# Tuning a minibinder against a NUDIX hydrolase

The target is a NUDIX hydrolase from Actinomycetes, or possibly one domain of it.

Target sequence: MVSVDADDVFADWEQDVDGLWVRRAARVIVVDGIGRVLLLQGFDVDEPDRTWWFTPGGGLDTGESERACAVRELFEETGLRLDPQEIVGPVAARSVEFRYFGRECRQHEVLFFAALGAGETAVRMDGWTAVERASMSDLQWWDRDELSATSETIYPAALAEIVDDVLARGWDGYVRRIG

Starting binder sequence: SSSPFILSRRDMRKQLEIMEEFIELNKDNPEYSGRAREMLRRAKEAENRREYYRRFQAFLDFVEEVEQ

Predicted starting complex, target first:
């Protein structure tokens, strides 16, 4: 019998000297022309029965820049296509630790920001059609009042604050460290 | 304080490819390849990431069991 193994799951991960499996990831905070934020419904791999909402994104491929990963993952998760120059940042960075398929893991994430409707986003209705269909399963637009009032778990926890700051003042050029 | 890790669609596609590789590597063992095909079908039919994760985990448990 010929088999596969757990190393295949971790092909894009690197094990550090302490045995921790490490991966880099990139995400995009997407805000539409009326101030709604695009989120995906997910689950906690440590507690799979819990659900939460998070920004689109995922892990870098070998040799991929964070910015290229962010736009690729946005398209793959949501159907929205942006050029790498249309996103701002990284505006924030975080590290997460978790147990995944029997291994101790750490993922280093950066978050970019994209405002749709800044002069050109009306022409991206194709991406909105895909998003509208997907929102019936695990993708939704959230208005900022909903984000402030919700009892749902939203990741990152600082999301509403980041959105408010960037929309009000633009990006200040610094990467915010968040949990 | 734990922060969540989330499976991307790309992560899931790569994992489905692992299942497809197992099926091909075991094509001469109909019991193993047949069970893996059913598991692949169920993983592809998952309606959300949590269901997908459980179904892929069942596949890994199956692989571990048959390797003993």
């Amino acid at each position: 019998m010929v088999s596969v193994d757990a190393d295949d799951v971790f092909a894009d991960w690197e094990q550090d000297v302490d045995g921790l499996w490490v991966r880099r990831a990139a995400r995009v905070i997407v805000v539409d022309g009326i101030g709604r934020v695009l989120l995906l419904q997910g689950f906690d791999v440590d507690e799979p029965d819990r659900t939460w909402w998070f920004t689109p994104g995922g892990g870098l491929d070998t040799g991929e820049s964070e910015r290229a990963c962010a736009v690729r993952e946005l398209f793959e998760e949501t159907g929205l296509r942006l050029d790498p120059q249309e996103i701002v940042g990284p505006v924030a960075a975080r590290s997460v630790e978790f147990r995944y398929f029997g291994r101790e893991c750490r993922q280093h994430e950066v978050l970019f920001f994209a405002a749709l409707g800044a002069g050109e986003t009306a022409v991206r209705m194709d991406g909105w059609t895909a998003v509208e269909r997907a929102s019936m399963s695990d993708l939704q637009w959230w208005d900022r009042d909903e984000l402030s009032a919700t009892s749902e778990t939203i990741y990152p926890a600082a999301l509403a604050e980041i959105v408010d700051d960037v929309l009000a003042r633009g990006w200040d050029g610094y990467v915010r460290r968040i949990g | 304080s734990s922060s969540p890790f989330i499976l991307s669609r790309r992560d899931m596609r790569k994992q489905l490819e692992i299942m497809e590789e197992f099926i091909e590597l075991n094509k001469d063992n109909p019991e193993y390849s047949g069970r893996a095909r059913e598991m692949l079908r169920r993983a592809k039919e998952a309606e959300n990431r949590r269901e997908y994760y459980r179904r892929f985990q069942a596949f890994l448990d199956f692989v571990e069991e048959v390797e003993q």

All structures and outcomes here are computed predictions, with none measured by experiment.

## The two ends of the binder

What do S2N, in the binder's N-terminal loop, and E67K, at the end of helix 3, do together? The variant ranks better than the start and becomes the parent, the design that further mutations build on. S2 only grazes the target, whereas N2 makes a backbone hydrogen bond with target Y155. E67 contacts target M1 and S3, while K67 forms a salt bridge with target D5. A positive charge plausibly suits that acidic stretch, though either mutation could explain the gain.

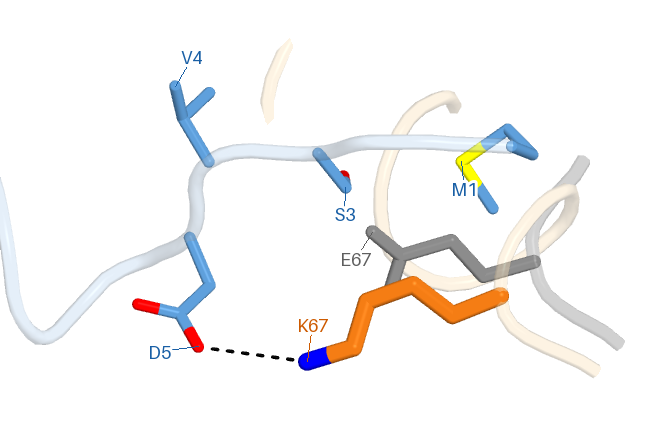
E67K beside target M1, S3, V4 and D5, with the old side chain gray, the new one orange and target residues blue. The close-ups each come from a single predicted structure, whose polar contacts are dashed; a bond that most other predictions lack is treated as absent in the text.

How do S3A and P4Y in the loop fare with L25V in helix 1? Predicted affinity increases, and all three carry forward into the new parent. A3 rests against target F98, and Y4 keeps proline's packing on target W52 and Y155. Backbone hydrogen bonds now link A3 and Y4 to target R94, and binder F5 to target W52, while N2 bonds to target R50. Replacing proline frees a backbone NH and relaxes the chain's geometry, which may help the loop settle. V25 gives up leucine's contact with target V2.

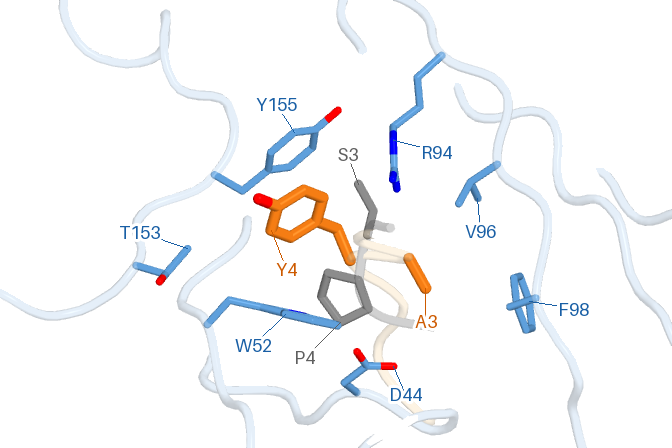
P4Y and S3A near target W52, R94, F98 and Y155.

## Helix 1 and the loop leading into it

What if helix 1 takes R10H, Q15H and I18V? This variant ranks worse than the parent. H10 replaces arginine's salt bridges to target D61 and E76 with hydrogen bonds, and a mostly neutral histidine is probably a poorer partner for those acids. H15 preserves glutamine's contacts with target Y100 and F101, but the shorter V18 loses target V9.

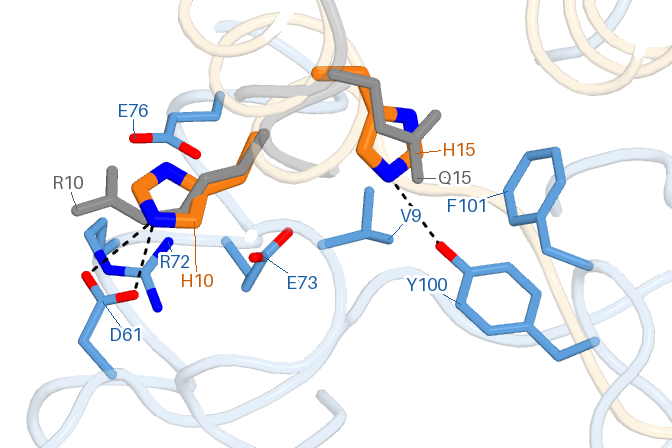
R10H and Q15H with target D61, R72, E76, Y100 and F101.

And if Q15H is paired with Y4G in the loop? Predicted affinity decreases sharply. Glycine has no side chain to lay against target W52 and Y155, and the backbone bond from position 4 to target R94 disappears. H15 still bonds to target Y100 but slips off F101. Lost packing and a floppier loop are likely contributors.

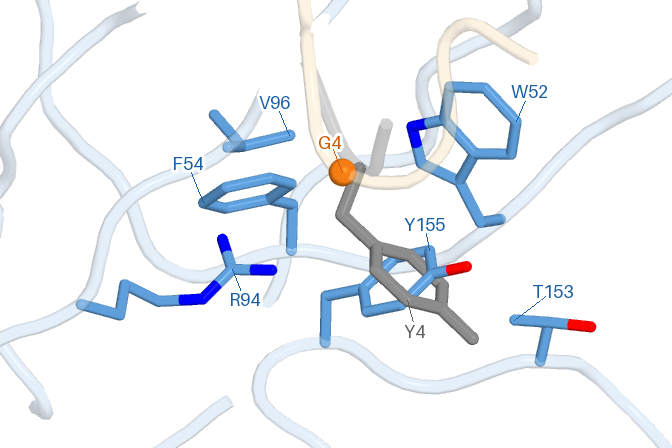
Y4G among target W52, F54, R94 and Y155.

What comes of combining N2E in the loop, R9Y in helix 1 and K67L in helix 3? The result is expected to be a much weaker binder. Y9 reaches target V131 and E132 but gives up arginine's hydrogen bond to the backbone of target E76. E2 no longer bonds to target R50, and uncharged L67 cannot pair with target D5. The loop also loses its backbone bonds to target R94 and W52, which tyrosine's new contacts apparently cannot offset.

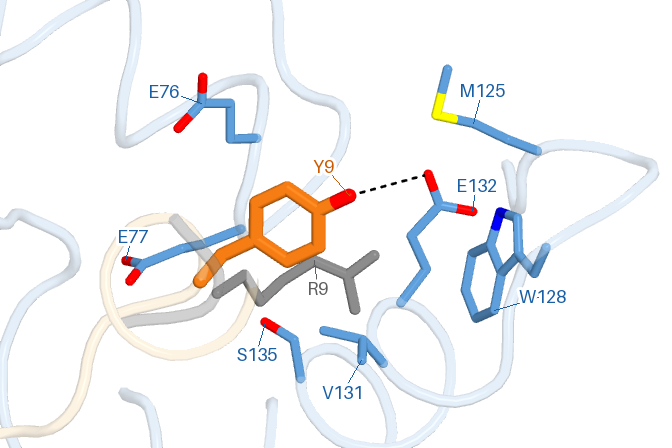
R9Y beside target E76, E77, V131 and E132.

Does it matter if I18V comes with A36G in helix 2? It does: the variant ranks far worse. V18 keeps target D8 but loses V9, and the loop again sheds backbone bonds. Position 36 has no lasting contact with the target before or after, so contacts cannot explain any part it plays. Glycine may destabilize the helix.

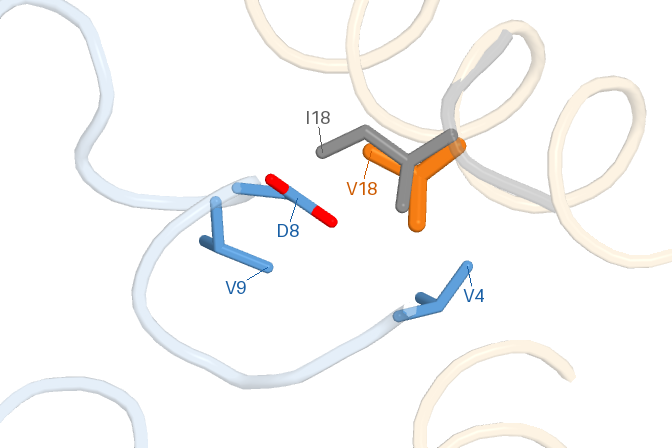
I18V next to target V4, D8 and V9.

## The surface around target F101

How does helix 3 respond to R49S and Y53I? There is a large decrease in predicted affinity. In the parent, R49 lies against target L40 and F43 and pairs with target E77, while Y53 nestles among target F43, V45, Y100 and F101. S49 touches target S135 instead. I53 retains only target V45 and F101, without tyrosine's hydrogen bond to the F101 backbone. The binder shifts, perhaps because the smaller side chains leave this surface underfilled.

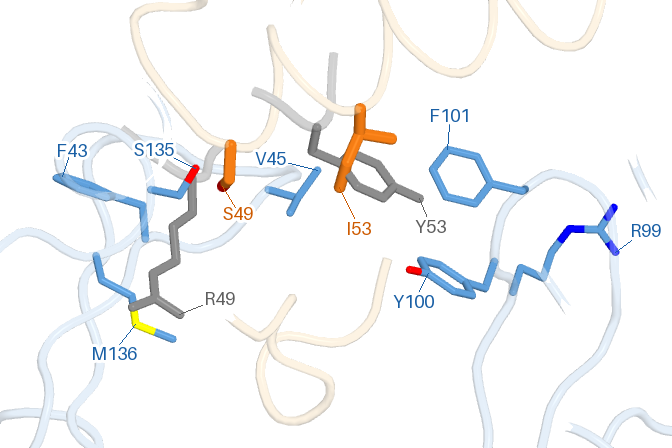
R49S and Y53I with target F43, V45, Y100, F101 and S135.

What about Q15V and I18F, on the neighboring face of helix 1? The pair ranks far below the parent. V15 stays against target F101 but cannot supply glutamine's hydrogen bond to target Y100. The bulkier F18 trades target D8 for V4 and F101. The binder repositions, bringing its E21 close to the like-charged target D8, so the added hydrophobic bulk seems to come at the cost of fit.

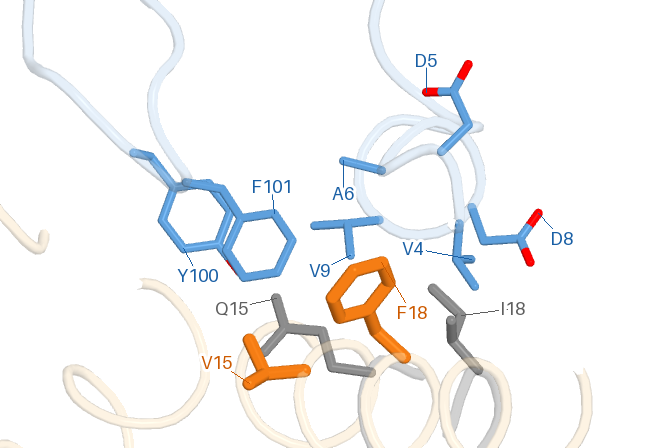
I18F and Q15V near target V4, D8, V9, Y100 and F101.

## The charged face of helix 1 and the adjoining loop

What is the effect of S1K at the binder's tip with K14N in helix 1? A weaker binder is expected. K14 forms salt bridges with target D12 and D61, whereas the short, neutral N14 finds no regular partner. K1 merely brushes target D44 and E97, where serine had no stable contact. The missing charge pairing is the likelier cause.

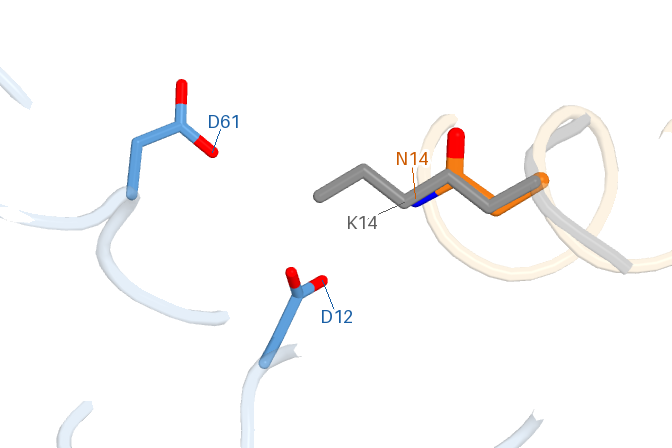
K14N with target D12 and D61.

Where does the design land with Y4G, I18V and, in helix 3, V63I? It ranks worse. G4 forfeits the packing on target W52 and Y155, and V18 again loses target V9, while I63 gains contact with target D5. The setback is smaller than in the earlier variants pairing Y4G with Q15H or I18V with A36G. I63 may compensate, or those other partners may have added costs of their own.

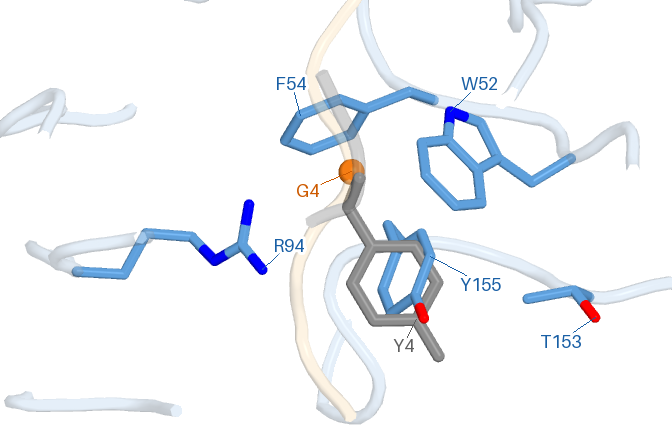
Y4G beside target W52, F54, R94, T153 and Y155.

What happens with R10E and D11P, adjacent mutations early in helix 1? The variant ranks far worse. It cannot be placed reliably on the target, so its new contacts are unknown. The parent's R10 pairs with target D61 and E76, and its D11 with target R23. Glutamate would face acids with the same charge, while proline removes the partner for target R23 and may distort the helix.

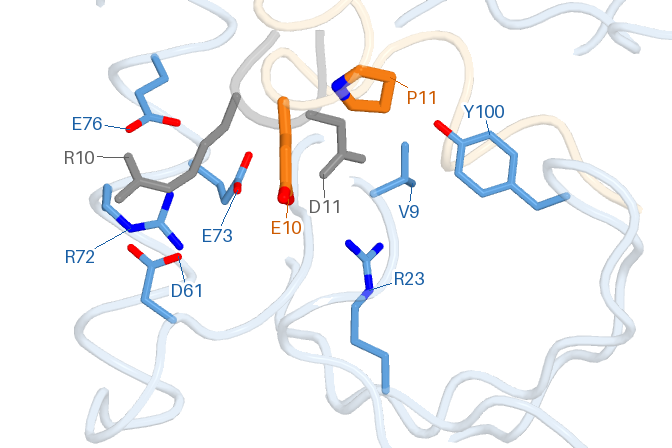
R10E and D11P with target R23, D61, R72 and E76.

How do A3V in the loop, R9T in helix 1 and K67R in helix 3 work out? Predicted affinity falls steeply. V3 loses alanine's contacts with target R94 and F98, and neighboring Y4 leaves target W52, suggesting that a branched side chain fits poorly here. T9 bonds to target E77 but no longer to the E76 backbone. R67 touches target D5 without keeping lysine's salt bridge.

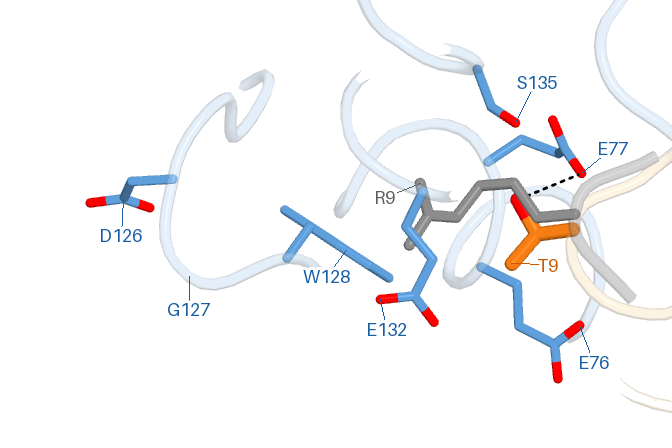
R9T near target E76, E77, E132 and S135.

## The aromatic contacts of the loop and helix 3

What follows from Y4F, together with R13Y in helix 1 and L60A in helix 3? This variant is expected to bind much more weakly. F4 still lies against target W52 and Y155, but its backbone bond to target R94 is gone. Y13 adds a hydrogen bond to target E132, while A60 loses leucine's reach to target A6 and V9. With that packing also removed, the drop cannot be pinned on tyrosine's missing hydroxyl.

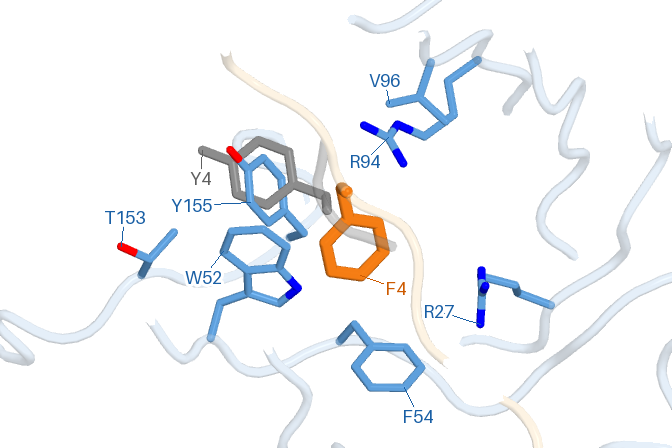
Y4F among target W52, F54, R94 and Y155.

How does Q15V fare alongside R49F and Y53V in helix 3? It ranks far below the parent. No dependable binding arrangement emerges, leaving only the old contacts to reason from. These hydrophobic replacements cannot reproduce the side-chain bonds from Q15 to target Y100, R49 to target E77, or Y53 to the target's F101 backbone. This aromatic surface appears to need polar partners as well as packing.

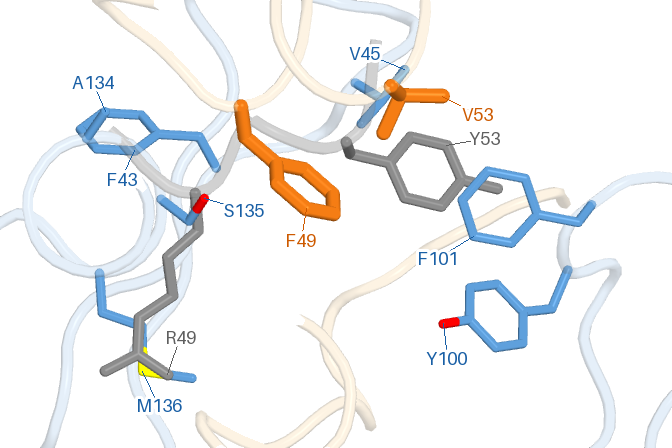
R49F and Y53V with target F43, V45, Y100 and F101.

## The loop's pocket and the nearby charges

What do I6H in the loop and R9S and R13M in helix 1 change? Predicted affinity decreases greatly. I6 sits against target L40, G42 and F54. Histidine keeps only F54 of these and adds a hydrogen bond to target R27, possibly a poor trade in a nonpolar pocket. S9 bonds to target S135 in place of the E76 backbone, and M13 loses what was only a glancing contact.

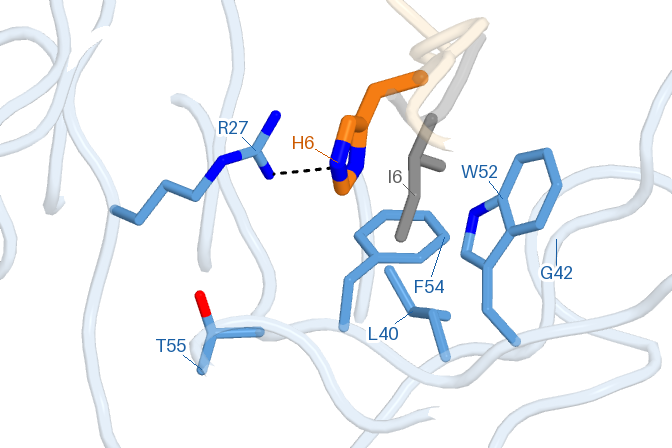
I6H beside target R27, L40, G42 and F54.

What if the loop takes N2L and I6Q while helix 1 takes D11N? A far weaker binder is expected, and its position on the target is uncertain. Judging from the parent, leucine cannot keep the N2 hydrogen bond to target R50, glutamine brings a polar group to the pocket at target L40 and F54, and asparagine removes the charge facing target R23. Any of these could contribute.

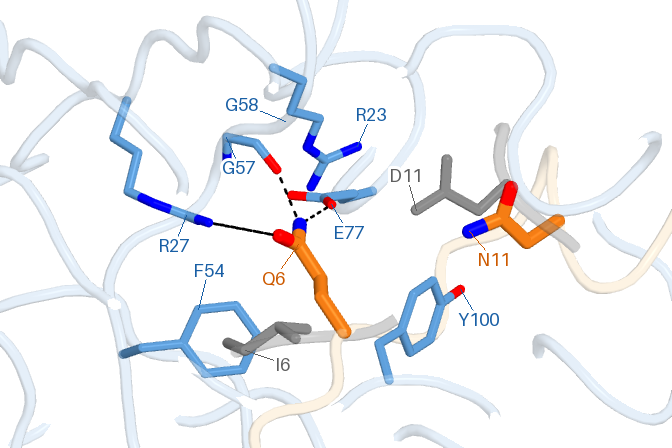
I6Q and D11N with target R23, R27, F54 and Y100.

How does R10E behave when its companion is R49Y in helix 3? The variant ranks much worse. E10 gains a salt bridge with target R72 but sits close to target D61, E73 and E76, whose repulsion probably outweighs it. Y49 keeps target F43 while losing L40 and the salt bridge to E77, and the binder moves out of the parent's position.

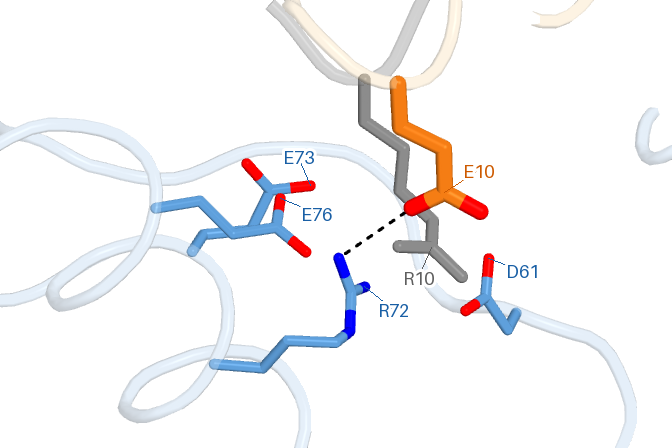
R10E among target D61, R72, E73 and E76.

What results from Y4W in the loop with K14I in helix 1? Predicted affinity drops a long way. The binder sits differently, and W4 only skims target F98, having left tyrosine's site at target W52 and Y155. The larger ring may not fit there. I14 also gives up the salt bridges to target D12 and D61, so ring size need not be the whole explanation.

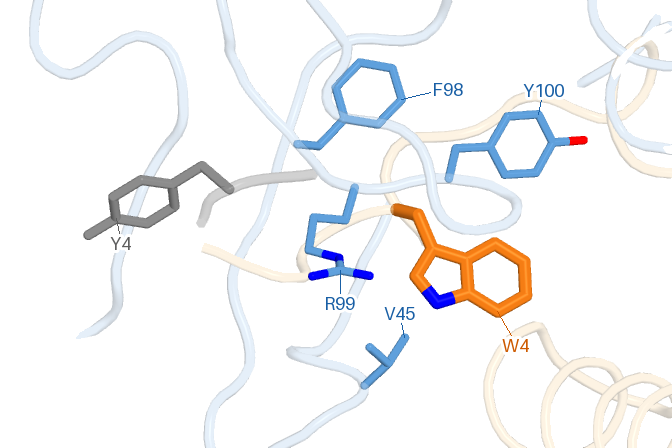
Y4W near target V45, F98, R99 and Y100, with the old binder laid onto the new pose.

## The interface as a whole

The best design is the second variant, which carries S2N, S3A, P4Y, L25V and E67K. It ranks far better than the start, and its interface is predicted with confidence.

Final binder sequence: SNAYFILSRRDMRKQLEIMEEFIEVNKDNPEYSGRAREMLRRAKEAENRREYYRRFQAFLDFVEEVKQ

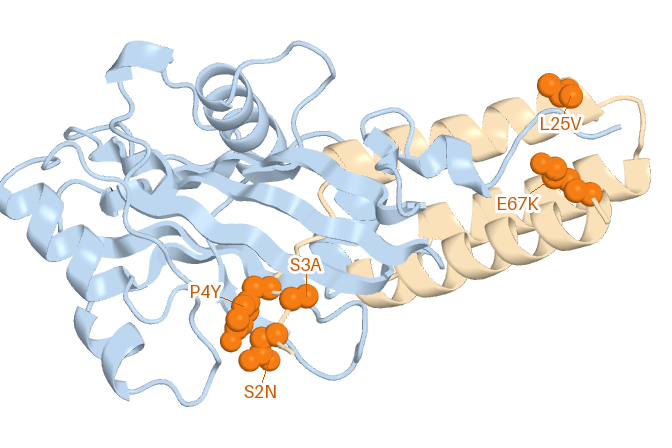
The final complex, with the target pale blue, the binder pale orange and side chains that differ from the start as orange spheres.

Because every variant combines mutations, the preferences at single positions are inferences. The predictions favor an N-terminal loop held by backbone hydrogen bonds to target R94 and W52. In that loop they favor asparagine at binder position 2, a small residue at 3, tyrosine at 4 and an aliphatic side chain at 6. Binder F5, never varied, adds packing on target F98 and Y100.

Along helix 1, the favored pattern is complementary charge: positive at 10 and 14 for target D12, D61 and E76, and negative at 11 for target R23. Binder R9 and Q15 supply hydrogen bonds, and I18 reaches target V9. On helix 3, R49 and Y53 combine packing with polar bonds, L60 covers target A6, V9 and F101, and K67 pairs with target D5.

The predictions disfavor glycine or tryptophan at binder position 4, polar residues at 6, neutralized or reversed charges at 10, 11 and 14, and smaller side chains at 18, 53 and 60. Glycine or proline introduced into a helix also warrants caution. New contacts near target V131 and E132 recur in variants that rank worse, so the predictions favor keeping the loop seated and the charges paired over reaching for more surface.